The binder, a nanobody, covered a largely helical surface of an HNH endonuclease domain-containing protein. There a tyrosine-rich helix and its adjoining loop lay beside a second helical stretch that mixed hydrophobic and charged side chains. All structures and binding outcomes described here were computed, not measured.

Target sequence: MALLKQCSYRGCRKILRDNVKFCDYHQARFELEEKERYKEYQDRRLKDKEKKKQQQFYNSDSWKRVREAVVSDYLGIDIYEYYTTGRIVQGETVHHIIELKDNWSCRLDINNLIYLTERNHRKIHAIYDKSNKDKRIMQDKLFKIINKFQNDFII

Starting nanobody: DVQLVESGGGLVQPGGSLRLSCAASGDISRFPSMGWYRQAPGKQRELVATINSLGNTKYADSVKGRFTISRDNAKNTVYLQMNSLRPEDTAVYYCNAKRLTEGVDEINYWGQGTLVTVSS

Computed backbone of the complex, before any changes:
Amino acid sequence: MALLKQCSYRGCRKILRDNVKFCDYHQARFELEEKERYKEYQDRRLKDKEKKKQQQFYNSDSWKRVREAVVSDYLGIDIYEYYTTGRIVQGETVHHIIELKDNWSCRLDINNLIYLTERNHRKIHAIYDKSNKDKRIMQDKLFKIINKFQNDFII
Amino acid sequence: DVQLVESGGGLVQPGGSLRLSCAASGDISRFPSMGWYRQAPGKQRELVATINSLGNTKYADSVKGRFTISRDNAKNTVYLQMNSLRPEDTAVYYCNAKRLTEGVDEINYWGQGTLVTVSS
Repeated sequence: MALLKQCSYRGCRKILRDNVKFCDYHQARFELEEKERYKEYQDRRLKDKEKKKQQQFYNSDSWKRVREAVVSDYLGIDIYEYYTTGRIVQGETVHHIIELKDNWSCRLDINNLIYLTERNHRKIHAIYDKSNKDKRIMQDKLFKIINKFQNDFII
Repeated sequence: DVQLVESGGGLVQPGGSLRLSCAASGDISRFPSMGWYRQAPGKQRELVATINSLGNTKYADSVKGRFTISRDNAKNTVYLQMNSLRPEDTAVYYCNAKRLTEGVDEINYWGQGTLVTVSS
């Protein structure tokens, strides 16, 4: 005669006759909840690894050399501002048009790099964050700006 | 929005000179590109000269060495000095200003044009 046992799931009152921890319903819920917890943990770990990889890249000598070349190629100015307002303003950061997380192989490609003010850099990232469609449209436009600058200044 | 008004056109003999002016209703330093185009009767409008807000200039091959584009930001005016004029320079000359929208679409502004006739 097996001992009677209550389902161990919080708040369940179902009585079990077998040596099992949960009723059939709460066994399924427990397994789903554990799968969801494991997925959340893995997702957090992946984001931490990507952040560390990007930080190591931005500290690298290869990046520092390419950054200096890009700043010189754009005459030290934000060309997005130049073409949209005519203002000549000093840039502050080099932006990857195709982001590091989306295509690592383009990280040092000068044709993937544009020099911007922090204000315009934040504006462009805000557009990227709206949707994948908005992101792709803005990327195509930034490539057009680079091409226009190269043609206008014969780089 | 900017309005462009050309002046300085007229009749001139071959070998003569003219200076075209383009007065803008607003701050021309806002435009990465300003320039002059021309259209002869029955022909397509063609680029003559451009000047950017950094001072770099470009010229059509047919006018290089004879024409000089310049800008005066204080007067919001762009000039075209035309020297050694030839009959083939006869055209309506148009002032142009270009910029991009924040959406990176090209915006062009045009004047009404000024006629230059080079004839003996």

Residues are numbered sequentially along each chain, not by an antibody scheme. Every mutation was made in the nanobody, and each variant was compared with the baseline, the best design up to that point.

## P32S and L100F

In CDR1, P32 lay against the target's Y82, Y83 and G86, its backbone hydrogen-bonded to Y82. In CDR3, L100 touched the target's Y83 and I145 and made a backbone-to-backbone hydrogen bond with Y83. For the P32S/L100F variant, the interface was predicted to be far weaker. No reliable binding arrangement emerged, and either mutation could have been responsible.

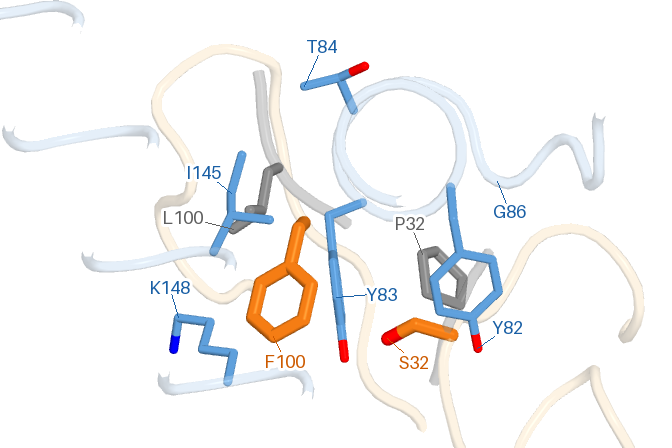
P32S and L100F near target Y82, Y83, G86 and I145, with old side chains gray, new ones orange and target residues blue. These views use one predicted model apiece and draw its polar contacts as dashes; the text goes by what most predictions agree on, which may be fewer bonds.

## P32V and V104S

P32V replaced the same proline, while V104S changed a CDR3 valine resting on the target's K141 and I145. The pair was classed as strongly affinity-reducing in the prediction. Again the nanobody could not be placed with confidence. Losing the proline's rigidity or the valine's hydrophobic surface might explain this.

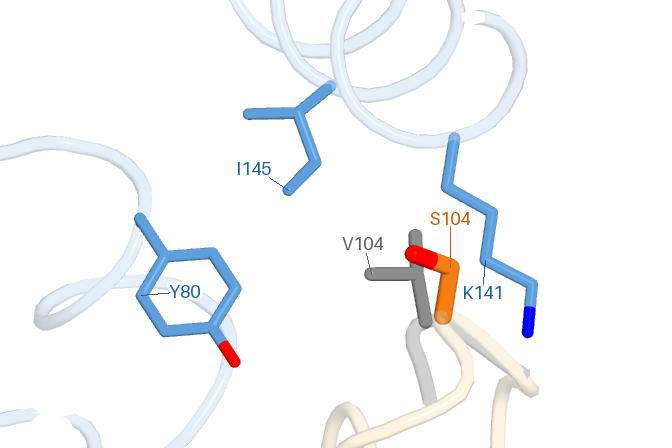
V104S near target Y80, K141 and I145, with the variant laid onto the earlier design's pose.

## N52F and S53G

In CDR2, N52 only grazed the target's Y82 and F153, and S53 grazed Y82, G86 and I88. Put simply, N52F with S53G was expected to make the binder stick more tightly, and this became the baseline.

F52 lay against the target's D152, and the G53 backbone hydrogen-bonded to Y82. The binder's N56 also gained a hydrogen bond to the D152 backbone, although its G103 lost one to K141. The ring probably added contact surface while glycine let the loop settle closer, but their contributions were not separated.

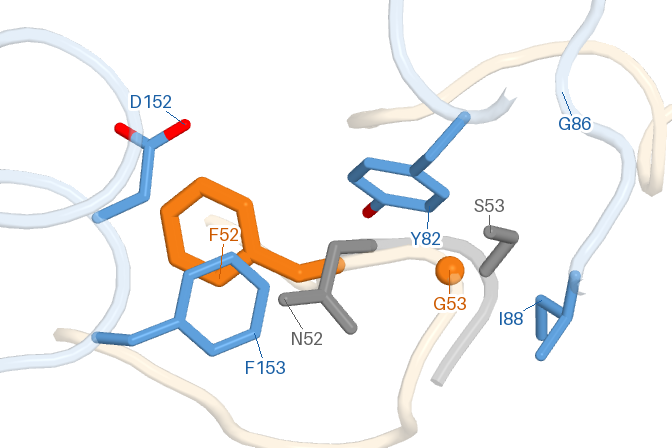
N52F and S53G near target Y82, G86, I88, D152 and F153.

## K98F and E102P

In CDR3, K98 had no lasting target contact, whereas E102 formed a salt bridge with the target's K123. With K98F and E102P, the binder appeared in the model to bind more tightly, and both were carried forward.

F98 rested on the target's K148. P102 gave up the salt bridge but made a backbone hydrogen bond to Y80, and the G103 bond to K141 returned. Removing a positive charge near K148 may have helped, as might stiffening the loop.

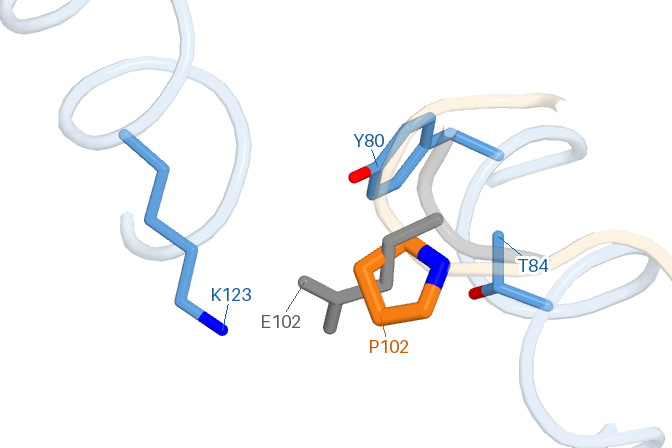
E102P near target Y80, T84 and K123.

## V104L

The binder's V104 now touched the target's Y80, K141 and I145. For the V104L variant, the interface was predicted to be stronger, making it the new baseline. Leucine kept those contacts and reached M138 and L142 as well, though the binder's L100 lost touch with T84 and I145. The longer side chain seemed to fill this hydrophobic patch more completely.

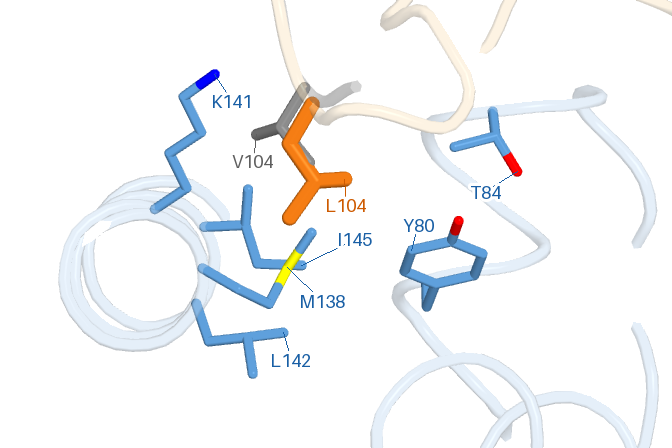
V104L near target Y80, M138, K141, L142 and I145.

## F31S and L100M

F31 in CDR1 merely brushed the target's G86, while L100 held Y83 through both backbone and side chain. The computed classification for F31S with L100M was affinity-neutral, so the baseline stayed. S31 remained peripheral. M100 preserved the hold on Y83 and extended to I145 and K148, while G103 lost its bond to K141. A flexible hydrophobic residue seemed an acceptable substitute for leucine.

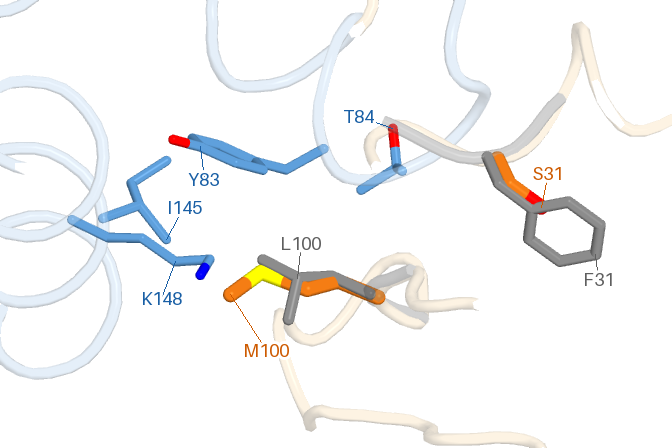
L100M and F31S, with target Y83, T84, I145 and K148.

## L100H

This mutation changed only the leucine that lay on the target's Y83 and paired with its backbone. Put simply, L100H was expected to make the binder stick much less tightly. The nanobody adopted a different pose, with H100 hydrogen-bonding to the target's Y82 and D152 and touching Y83 and F153. The backbone pairing with Y83 was gone, suggesting that a polar ring suited the original site poorly.

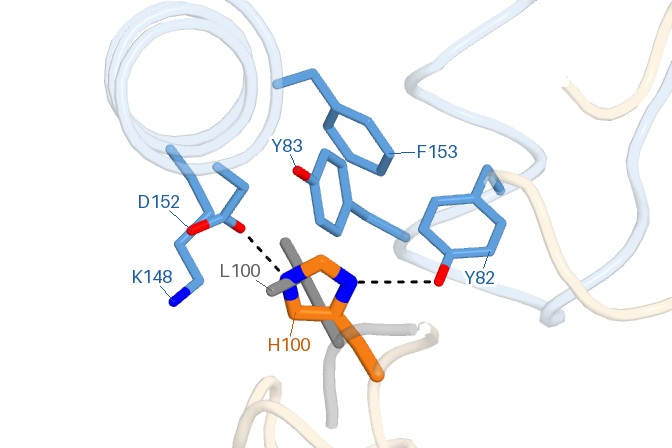
L100H near target Y82, Y83, D152 and F153, with the old binder laid onto the new pose.

## R30Q and P32V

R30 in CDR1 skimmed the target's T85 and G86, while P32 sat on Y82 and Y83. With R30Q and P32V, the modelled binder appeared to bind far less tightly. No dependable pose was found. Because R30 contributed so little contact, loss of the proline was the likelier cause.

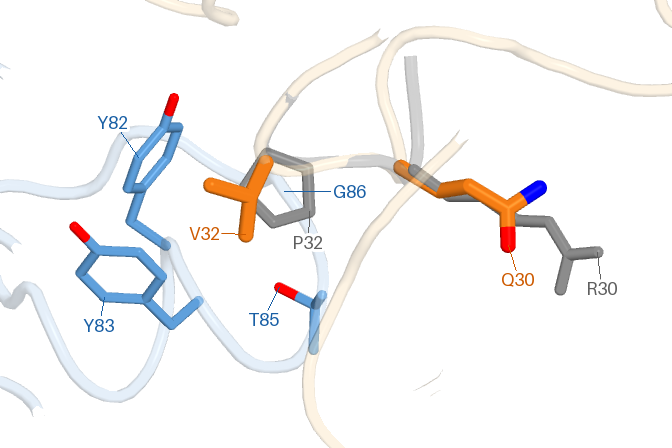
P32V and R30Q near target Y82, Y83, T85 and G86.

## F98E

The binder's F98 leaned on the target's K148. For the F98E variant, predicted binding was essentially unchanged, and phenylalanine was retained. Glutamate formed a salt bridge with K148, while G103 lost its bond to K141. Lysine offers both a hydrocarbon stem and a charged tip, which may explain why either partner served.

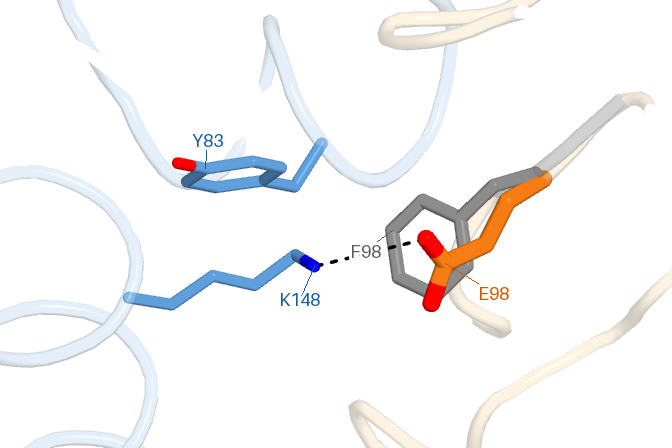
F98E near target Y83 and K148.

## F98L

F98L put a smaller hydrophobic residue in place of the ring on the target's K148. It was classed as affinity-neutral in the prediction and was not kept. L98 hardly reached K148, and the G103 bond to K141 again disappeared, so neither contact seemed essential. Phenylalanine, glutamate and leucine all lacked the original lysine's positive charge, perhaps the feature that mattered.

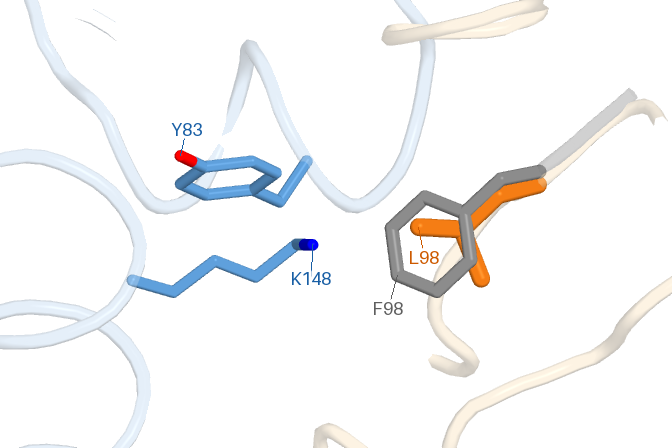
F98L near target Y83 and K148.

## F52P and T101S

In the baseline, F52 covered the target's D152 and F153, and T101 in CDR3 just brushed T84. Put simply, F52P with T101S was expected to loosen the binder's grip. S101 stayed marginal, and P52 only grazed Y82. The binder's L54 and N56 found new backbone hydrogen bonds, but N56 left F153. Those adjustments apparently could not make up for the missing ring.

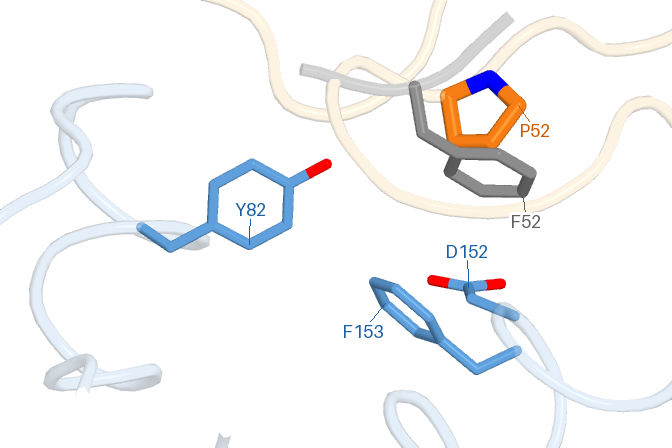
F52P near target Y82, D152 and F153.

## S29R and G53R

S29 in CDR1 lay at the fringe, near the target's T85 and G86, while the G53 backbone bonded to Y82. With S29R and G53R, the binder appeared in the model to bind much less tightly. R29 stayed peripheral, and R53 kept the hydrogen bond while adding contact with Y82 and I88. The contacts did not explain the loss, though crowding or added positive charge might.

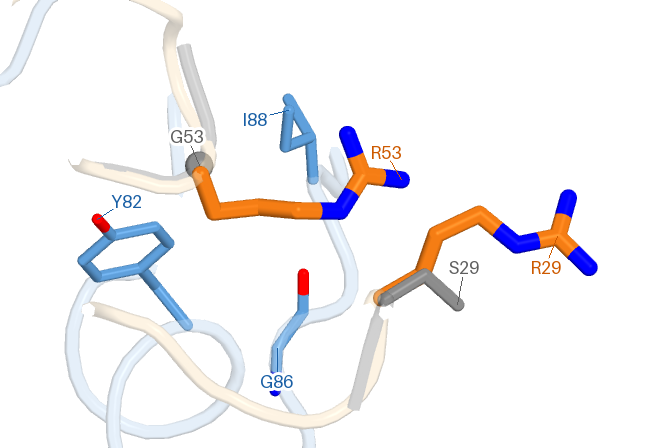
G53R and S29R, with target Y82, G86 and I88.

## L54V and L104D

L54 in CDR2 touched the target's I88 and F153, and L104 filled the patch around M138, L142 and I145. For the L54V/L104D variant, the interface was predicted to be far weaker, with no trustworthy pose. Burying a carboxylate among hydrophobic residues was probably costly, although shortening L54 may also have contributed.

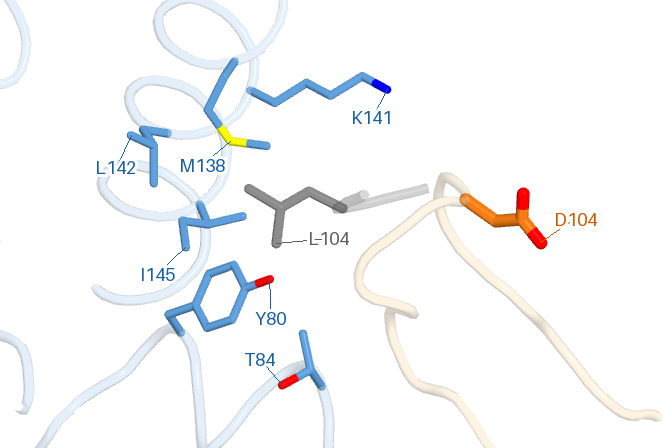
L104D near target Y80, M138, K141, L142 and I145, with the variant laid onto the earlier design's pose.

## G53L and K58Y

Both original CDR2 residues made hydrogen bonds, G53 to the target's Y82 and K58 to the backbone of N151. The computed classification for G53L with K58Y was strongly affinity-reducing. L53 pressed against Y82 and G86 without the hydrogen bond, and Y58 found no stable partner. Together with G53R, this suggested that position 53 had little room, though neither mutation was tested alone.

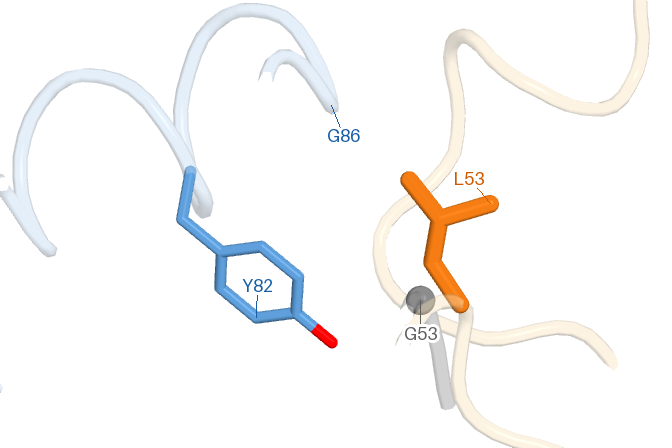
G53L near target Y82 and G86.

## R30K

The binder's R30 made only glancing contact with the target's T85 and G86. Put simply, R30K was expected to leave the binder sticking much as before, and arginine stayed. Lysine was equally peripheral, consistent with a conservative exchange at the rim of the interface.

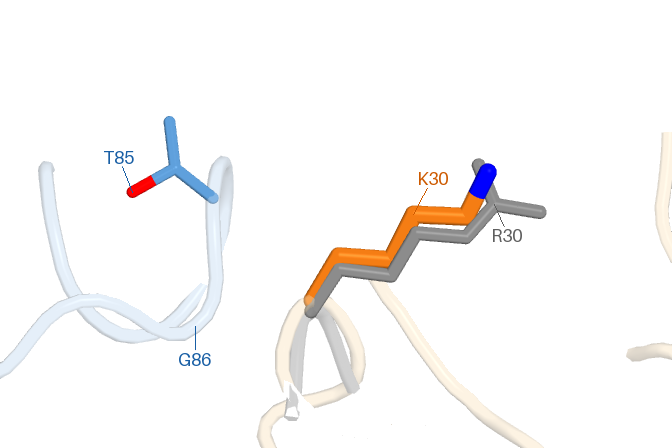
R30K near target T85 and G86.

## F52D and N56T

F52 lay on the target's D152 and F153, while N56 touched F153 and bonded to the D152 backbone. With F52D and N56T, the modelled binder appeared to bind less tightly. D52 kept contact only with F153, and T56 scarcely reached either residue. The lost hydrogen bond, the lost ring and repulsion from D152 were all plausible causes.

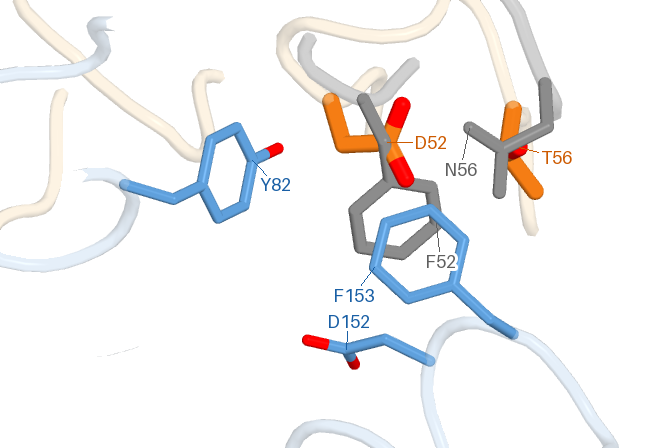
F52D and N56T near target Y82, D152 and F153.

## P102E

P102E restored the starting residue where proline's backbone bonded to the target's Y80. For this variant, predicted binding was about the same, and the baseline was kept. E102 retained that bond and recovered the salt bridge to K123. Since proline offered no evident advantage here, the earlier gain from K98F with E102P probably came mainly from position 98.

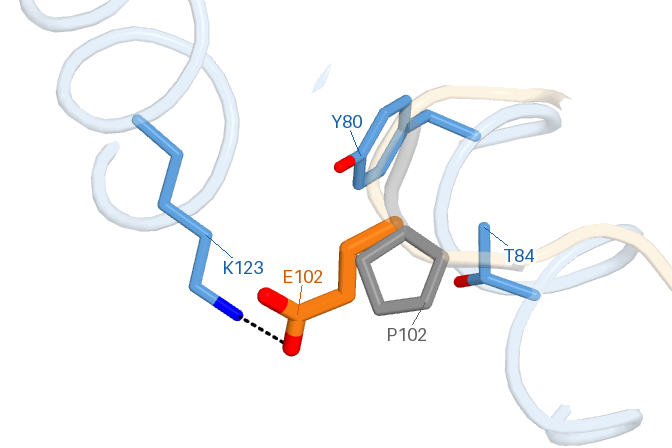
P102E near target Y80, T84 and K123.

## P32W

P32W put a large aromatic side chain where proline nestled against the target's Y82 and Y83. It was classed as strongly affinity-reducing in the prediction, and no convincing pose remained. Every variant lacking P32 had fared this way, whether the replacement was small or large. Proline's compact ring and constrained backbone both seemed likely to matter.

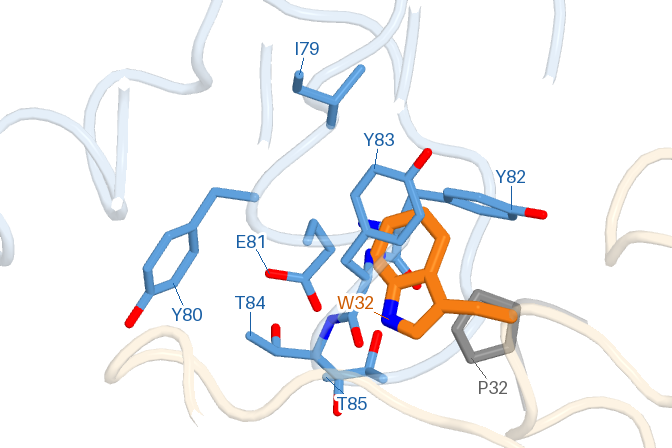
P32W near target Y80, Y82 and Y83, with the variant laid onto the earlier design's pose.

## The resulting design

The best design carried N52F, S53G, K98F, E102P and V104L. It was predicted to bind far better than the starting nanobody, through a confidently modelled interface that also included a salt bridge from its D105 to the target's K141.

Final nanobody: DVQLVESGGGLVQPGGSLRLSCAASGDISRFPSMGWYRQAPGKQRELVATIFGLGNTKYADSVKGRFTISRDNAKNTVYLQMNSLRPEDTAVYYCNAFRLTPGLDEINYWGQGTLVTVSS

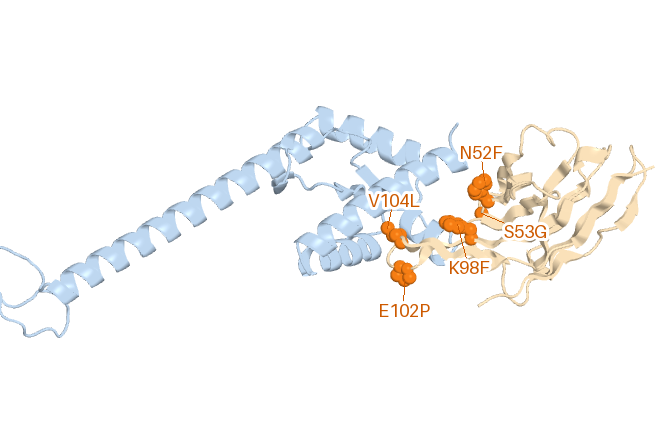
The whole final complex, with the target pale blue, the binder pale orange and side chains that differ from the start as orange spheres.

## What the target favored

Against the target's Y82 and Y83, the predictions favored proline at binder position 32, glycine at 53, and leucine or methionine at 100, all making backbone hydrogen bonds. On the patch formed by Y80, M138, K141, L142 and I145, they preferred leucine to valine at 104. Around the target's N151, D152 and F153, they favored keeping the binder's aromatic F52, hydrophobic L54 and hydrogen-bonding N56 and K58, although these were only changed in pairs.

Position 98 accepted phenylalanine, leucine or glutamate, and 102 accepted proline or glutamate. The predictions argued against replacing P32 or putting histidine at 100. Less directly, they disfavored bulk at 53, proline or aspartate at 52, polar or acidic residues at 104, and lysine at 98 facing the target's K148.